Side-chain swaps in a minibinder against a Clp protease subunit

This site asks a binder to cover exposed hydrocarbon while accommodating the charges around it. On the ATP-dependent Clp protease proteolytic subunit from Actinocatenispora, it comprises an extended loop and helical segments in which leucines and valines lie among acidic and basic side chains. Every structure and every statement about binding here comes from computation, not measurement.

Target sequence: MTATATARYGAWPGSTPEWQVPGGPTPGPGRPERRPAVSEAGVAPWLEQRMFEQQLVAVSGPVTAELASRVGSQLMTLDALAGPRGGRITMQVSSVDGDLSAAFALMDVLDLMRTPVRAVALGTVGGAALGVYAAATERVAYPHARFVVSEPRVDRLAGTADQVTLAAGAHLRLLEDLAVRLAERTGRTRAQIERELSDRHEMSATEAVEYGLVERLTSDDSGPAR

Starting binder: NAKKYAESSSLFRRQLKILDKILRNNLPNIEQVEEAVELAEKEFEELFDEKGIDFEDYKESFRRFEKRLLEELKEEFEKEQ

Structure prediction before any mutation:
Amino acid sequence: MTATATARYGAWPGSTPEWQVPGGPTPGPGRPERRPAVSEAGVAPWLEQRMFEQQLVAVSGPVTAELASRVGSQLMTLDALAGPRGGRITMQVSSVDGDLSAAFALMDVLDLMRTPVRAVALGTVGGAALGVYAAATERVAYPHARFVVSEPRVDRLAGTADQVTLAAGAHLRLLEDLAVRLAERTGRTRAQIERELSDRHEMSATEAVEYGLVERLTSDDSGPAR
Amino acid sequence: NAKKYAESSSLFRRQLKILDKILRNNLPNIEQVEEAVELAEKEFEELFDEKGIDFEDYKESFRRFEKRLLEELKEEFEKEQ
Repeated sequence: MTATATARYGAWPGSTPEWQVPGGPTPGPGRPERRPAVSEAGVAPWLEQRMFEQQLVAVSGPVTAELASRVGSQLMTLDALAGPRGGRITMQVSSVDGDLSAAFALMDVLDLMRTPVRAVALGTVGGAALGVYAAATERVAYPHARFVVSEPRVDRLAGTADQVTLAAGAHLRLLEDLAVRLAERTGRTRAQIERELSDRHEMSATEAVEYGLVERLTSDDSGPAR
Repeated sequence: NAKKYAESSSLFRRQLKILDKILRNNLPNIEQVEEAVELAEKEFEELFDEKGIDFEDYKESFRRFEKRLLEELKEEFEKEQ
């Protein structure tokens, strides 16, 4: 495609690359593969490095321990490089769930940072990823982003009765902490948040602004581009 | 006060539902489930103590949950999954 504007790449090429248009010109069958390193969930390593150079990090795909470690290290490095006068770090979030413990590890990093972090939602943000999104200093969304206030999944637990029970207790504690965090950010009660997590409450980006989860849409920016 | 009790009752029910799912999905036999439920009651007591909520109000409800869970799973394990 084109290496033209980083601005079109702003928060990812979510705008209108020709290759995303159904029924448009179809390249010939001589296009067997896209990019060599895209088989992994999330962002290809070479693209991630280019984003990092622009103070952009990506939370794409399931929030796993690996993702939390990698993105956490990126955030801490950018924070250290920014120093006391700071800049702003942009964190793109497109993740429907993940491991709640991993999400909280990343939230701890975000809570300790001095440099402001602007979270930009695209695609869907749900489950454990809601905590990561909510931990950012500033929260915006693309107009077509969706939010699902949903209970994080509990992955299959292997082990004895003692191990399973201990893991269950730890999960319940983190789930409550998630609800508290969402309540604080939205101004809603903890009870309402807990109920909506259980009910899997889905919202458009506009509805998420009204809910208090999103501060504004990117289309509301007065700047020259989205 | 009545609003605070309604909130803690709602919390108890939601967390119990999650516990139920975890215990049913991750333990291989009734003996392990029996052991886990006993441990889980202690975990719930600690969780509620940490929040300043008196778990005494919920012990009977937890015991009813335990009885139902064990009865249902005993039937399921006997049917040979």

The binder has 81 residues, and all target residues named below are numbered above 150. The binder's first helix runs past target E194, L172 and V154; its second faces A161, T165 and R173. Each mutant is made from, and compared with, the best design so far, called the incumbent.

The first mutant combines L19F and A36S. In the first helix, L19 grazes A168; in the second, A36 rests against A161 and has a backbone hydrogen bond with T165. Incorporating both is predicted to reduce affinity. F19 reaches A168 and L172, but that hydrogen bond disappears, as do the contacts of Q32 and E35 with A161. The second helix may be slightly displaced, though either swap could be responsible.

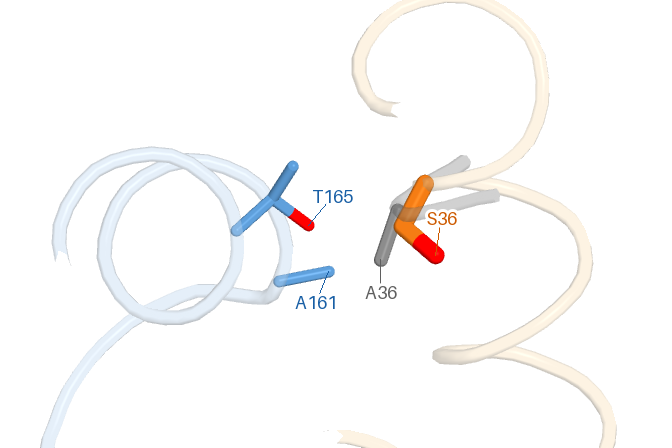
A36S beside target A161 and T165, with the old side chain gray, the new one orange and target residues blue. In every panel, a dashed line is a polar contact in that particular model; the discussion ignores those that don't recur across predictions.

L11F enlarges a first-helix leucine that only brushes R190 and E194. Against the target, this mutant is predicted to perform on par with the incumbent, which stays. The ring meets E176 while L47 loses L172, suggesting that added bulk here brings no net benefit.

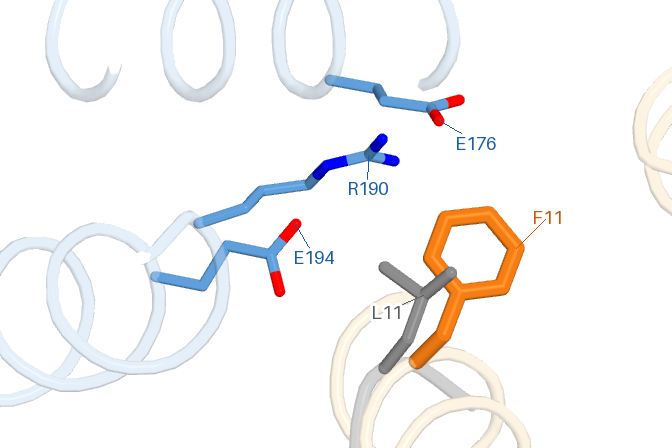
L11F with target E176, R190 and E194.

I18Q puts an amide in place of a first-helix isoleucine lying against E151 and L172. In the model, the swap appears to compromise binding. Q18 hydrogen-bonds to E151 and touches L172 and L175, but R14 loses its salt bridge to E194. A polar group probably suits these leucines less well than isoleucine does.

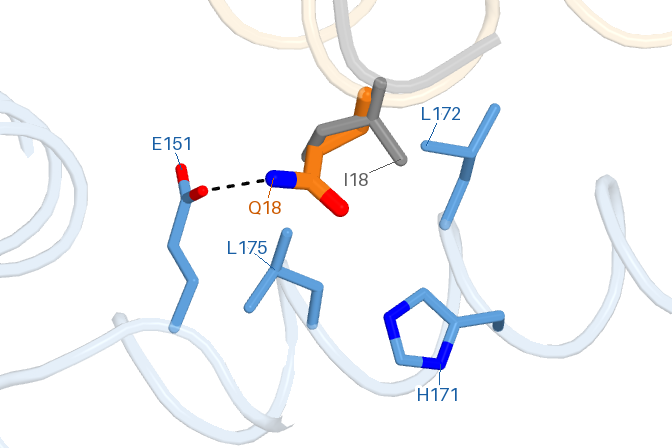
I18Q with target E151, H171, L172 and L175.

Next come R14L, K17M, I18L and F44H. R14 pairs with E194, K17 skims S198, I18 meets E151 and L172, and second-helix F44 also touches L172. With these swaps, the binder is expected to grip the target far worse. L14 and M17 find S198, and L18 shifts toward V154 and H171, but the salt bridge is gone and H44 makes no lasting contact. Altered packing around L172 may contribute, although no swap is isolated.

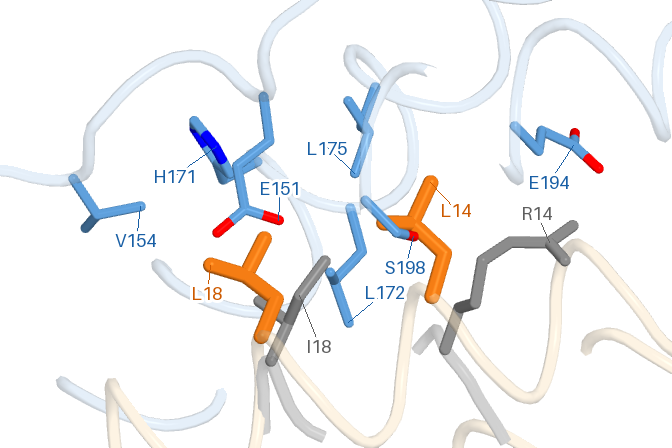
R14L and I18L with target E151, V154, H171, L172, L175, E194 and S198.

R14I and I18Y again replace the partner of E194 and the isoleucine beside L172. Predicted affinity worsens sharply. I14 touches L175 and S198, while Y18 spreads from E151 to L175 and hydrogen-bonds to the P152 backbone. Meanwhile Q32, E46 and L47 lose interactions, so the large ring may gain its contacts at the second helix's expense.

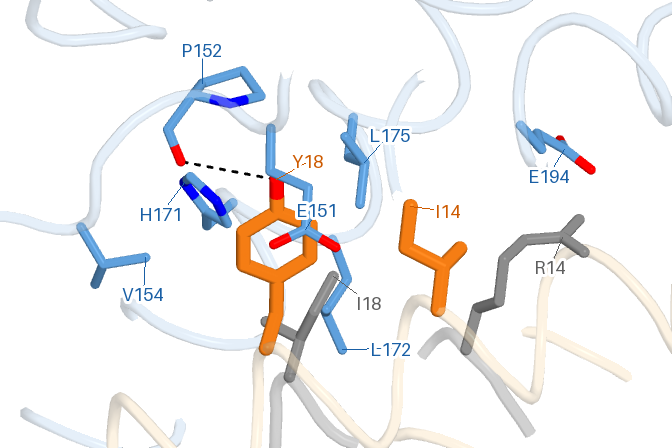
I18Y and R14I with target E151, P152, V154, H171, L172, L175 and E194.

L39V shortens a second-helix leucine that covers D162 and T165. According to the prediction, it makes the binder worse at holding the target. Valine keeps only T165, and the hydrogen bonds at Q32 and A36 vanish. Leucine's reach probably helps seat this helix.

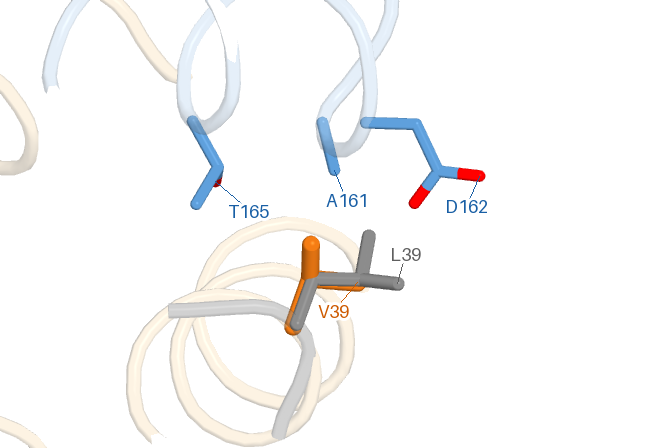
L39V with target A161, D162 and T165.

I18L rearranges the branching next to E151 and L172, while E35D shortens a second-helix glutamate touching A161. Incorporating the pair is predicted to reduce affinity greatly. The mutant cannot be placed reliably on the target, so contacts offer no explanation. Shape at position 18 may matter, but aspartate also favors helices less than glutamate does.

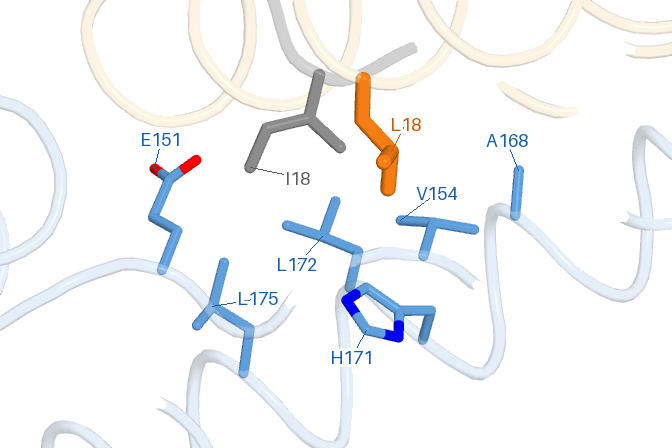
I18L with target E151, V154, A168, H171, L172 and L175.

Another mutant carries L19F, N25S, E43K and L47E. L19 and N25 lightly touch A168 and R156, respectively; in the second helix, E43 pairs with R173 and L47 lies against L172 and R173. Its computed performance falls below the incumbent's. F19 meets A168 and S25 has a backbone hydrogen bond with R156, but K43 finds no stable partner and F44 leaves L172. E47 sits near the like charge of E176, a plausible liability.

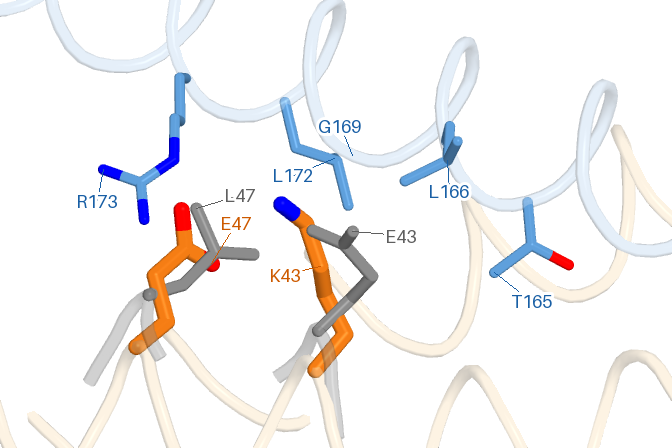
L47E and E43K with target T165, L166, G169, L172 and R173.

L11V, L27T, F44V and L47E change the leucine near R190, the connecting-loop leucine against A161 and V164, and both second-helix residues on L172. Together they appear to compromise modelled binding severely. No dependable arrangement of the complex emerges. Removing so much hydrophobic surface is a likely cause, though the blame cannot be divided.

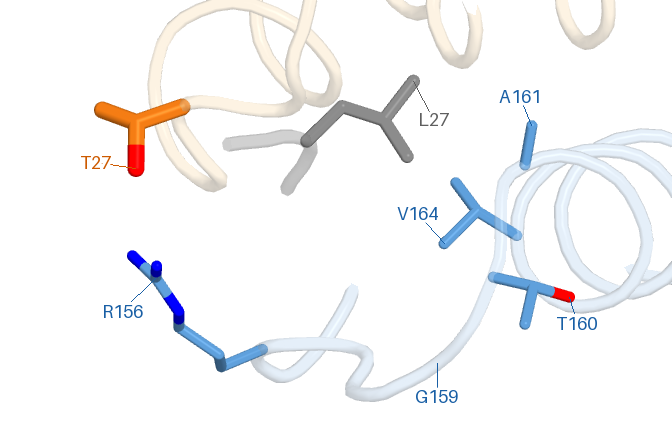
L27T, superimposed on the incumbent's pose, with target R156, G159, T160, A161 and V164.

L47M exchanges the leucine against L172 and R173 for an unbranched side chain. With it, the binder is predicted to grip the target better, and this mutant becomes the incumbent. Methionine keeps the same partners, while K51 loses its close packing against E176. The contacts do not explain the gain; a flexible nonpolar chain may simply fit more comfortably.

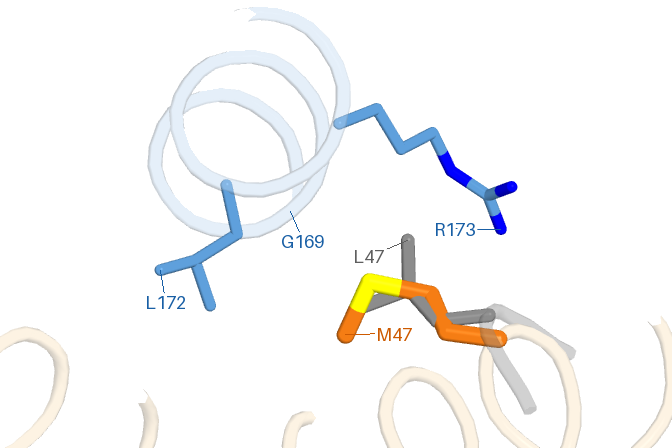
L47M with target G169, L172 and R173.

I18F adds a ring beside E151 and L172, and E43R reverses a charge paired with R173. Computed affinity drops steeply. F18 extends to V154, A168 and H171, R43 lies against L166 instead of pairing with R173, and F44 loses L172. Crowding at position 18 and repulsion from R173 are both plausible.

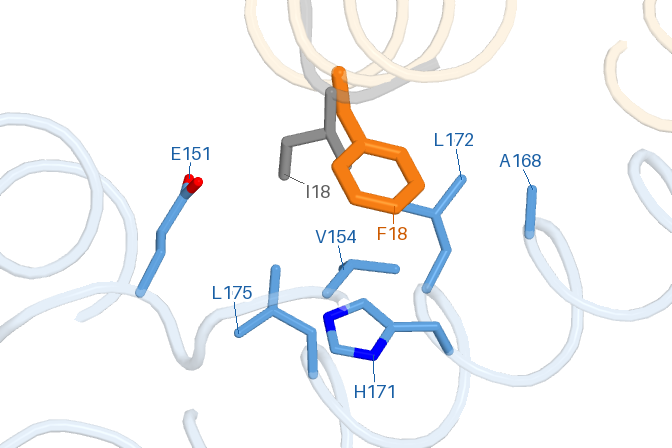
I18F with target E151, V154, A168, H171, L172 and L175.

N26S and E50D shorten two side chains. N26, ending the first helix, hydrogen-bonds to the L157 backbone and touches L157 and V164; second-helix E50 pairs with R173. The prediction makes this mutant better at holding the target, and both swaps carry forward. S26 preserves the asparagine's interactions, I22 gains L157, and D50 has no persistent partner in this model. Serine may let the target loop settle closer, but its effect is not isolated.

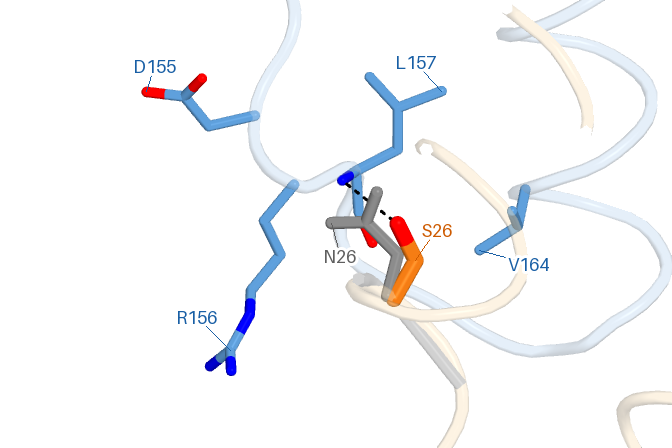
N26S with target D155, R156, L157 and V164.

R14E reverses the charge of an arginine that pairs with E194 and now also touches R195 and S198. Incorporating it is expected to lower affinity. E14 gives up those contacts and approaches E151, so repulsion in an already acidic neighborhood probably contributes.

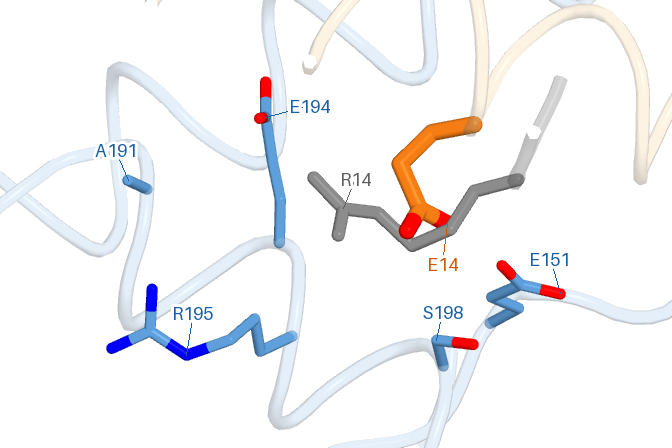
R14E with target E151, A191, E194, R195 and S198.

L11Y, R14Y, N25L and E43I arrive together. L11 barely reaches E176 and E194, R14 pairs with E194, N25 has hydrogen bonds to D155 and R156, and E43 pairs with R173. This mutant is predicted to outperform the incumbent and replaces it. Y11 hydrogen-bonds to E176 and touches R190; Y14 hydrogen-bonds to E151 and covers L175 and E194. L25 lies along V154 to R156, and I43 meets T165 and L166. Added packing and hydroxyl bonds apparently outweigh the lost salt bridges, though no swap can claim the gain alone.

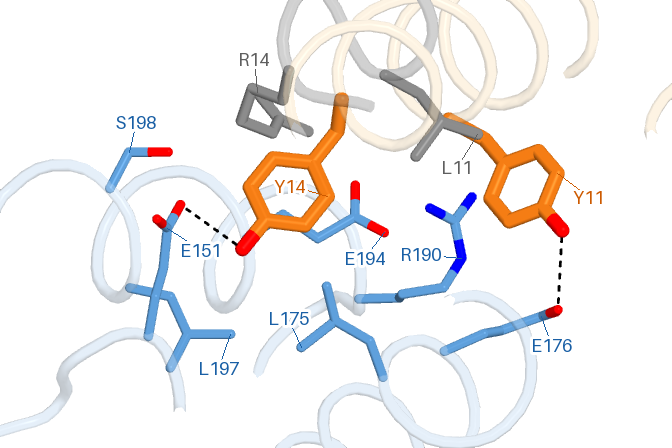
R14Y and L11Y with target E151, L175, E176, R190, E194, L197 and S198.

L39K introduces a charge where leucine now covers D162, T165 and L166. In the model, it appears to compromise binding badly. Lysine forms a salt bridge with D162 but loses L166, and distant Y11 loses its bond to E176. The ion pair seems a poor substitute for leucine's nonpolar fit.

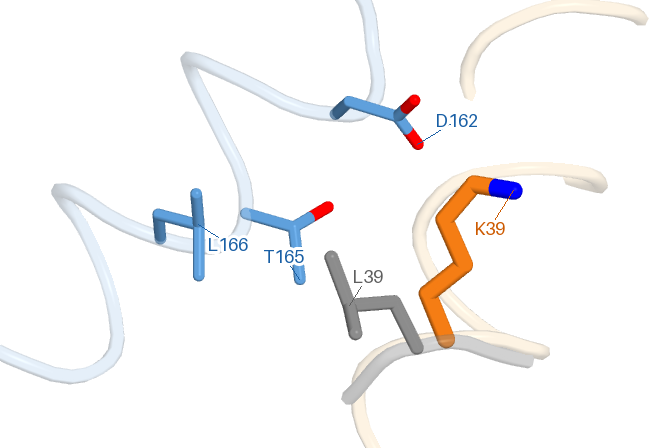
L39K with target D162, T165 and L166.

K51R alters a second-helix lysine that pairs with E176 close to the like-charged R190. With arginine, the binder's predicted grip is weaker. The local contacts are unchanged, but the hydrogen bonds of E7 with R190 and Y14 with E151 disappear. The bulkier group may disturb the first helix in this background; its own contacts do not explain the loss.

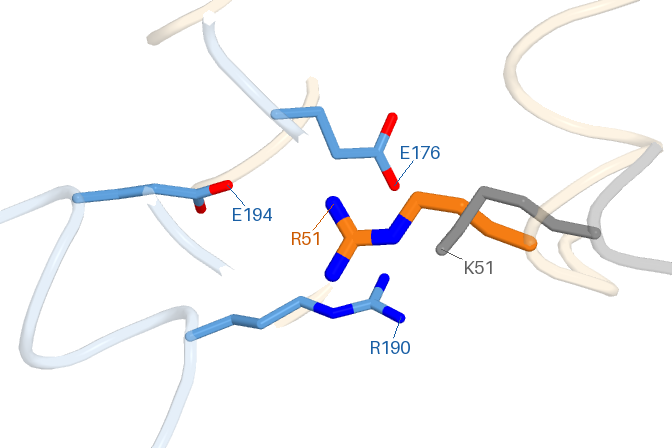
K51R with target E176, R190 and E194.

Y14R and K51R replace the tyrosine bonded to E151 and the lysine paired with E176. Predicted affinity is roughly maintained, and the incumbent stays. Both arginines form salt bridges with E194. The cost of K51R therefore seems to depend on its neighbors, and tyrosine is not the only workable residue at position 14.

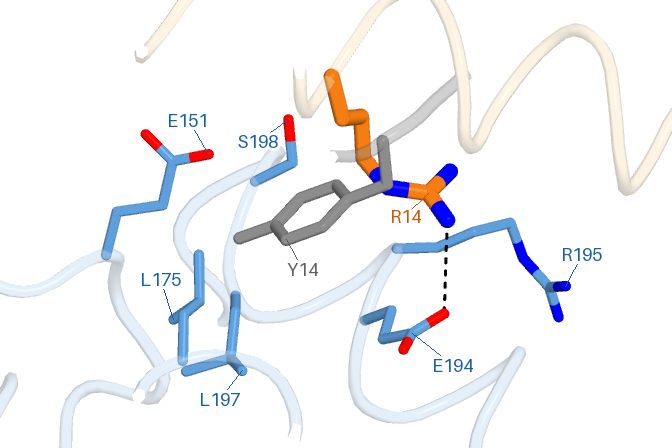
Y14R with target E151, L175, E194, R195, L197 and S198.

I22R, S26F, E35L and I43F affect both helices. I22 nestles among V154, L157, A168 and H171, S26 bonds to the L157 backbone, E35 grazes A161, and I43 covers T165 and L166. The prediction makes this mutant far worse at holding the target, and it yields no trustworthy binding geometry. A buried charge at position 22 or an oversized ring at 26 could be responsible, but neither is tested separately.

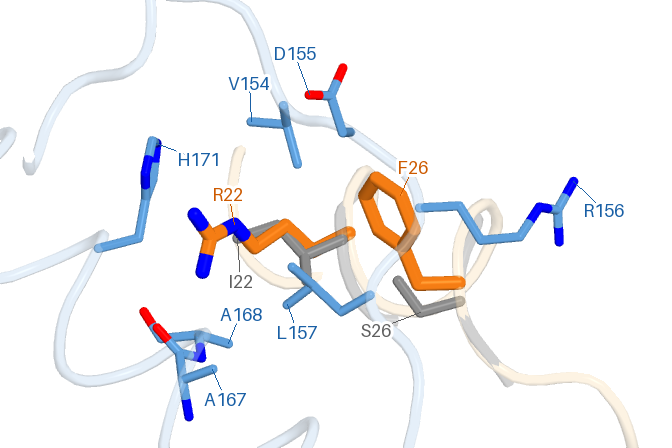
I22R and S26F, superimposed on the incumbent's pose, with target V154, D155, R156, L157, A167, A168 and H171.

The best design overall carries L11Y, R14Y, N25L, N26S, E43I, L47M and E50D. It is predicted to bind far better than the start, with a confidently modelled interface in which D50 does pair with R173.

Final binder: NAKKYAESSSYFRYQLKILDKILRLSLPNIEQVEEAVELAEKIFEEMFDDKGIDFEDYKESFRRFEKRLLEELKEEFEKEQ

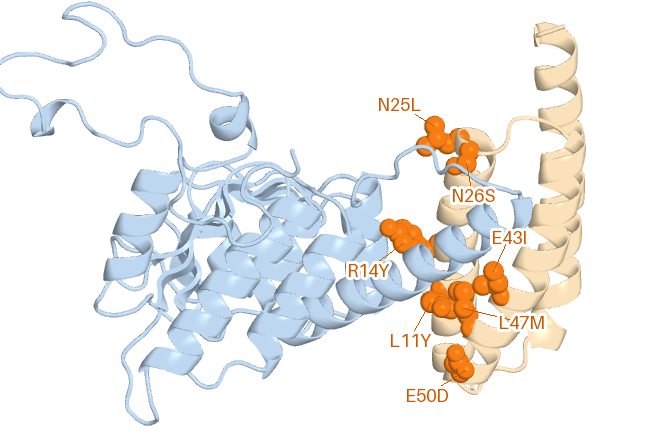
The final complex, with the target pale blue, the binder pale orange and side chains differing from the start as orange spheres.

The predictions favor a nonpolar center of well-fitted side chains: binder I18, F44 and M47 around target L172, I22 and L25 along V154, L27 on V164, and L39 and I43 over T165 and L166. Single swaps support isoleucine at 18, leucine at 39 and methionine at 47; evidence for the others is less direct. At the edges, they favor a small hydrogen-bonding residue at 26 for the L157 backbone, tyrosines at 11 and 14 for E176 and E151, and lysine at 51, although arginines at 14 and 51 together do about as well.

They disfavor a shorter or charged residue at 39, an acid at 14 and, in the combinations tried, an acid at 47 or a base at 43. Every mutant that replaces I18 fares worse, even when the replacement touches more of the target. Here, a new contact or salt bridge seems worthwhile only if both helices remain well seated.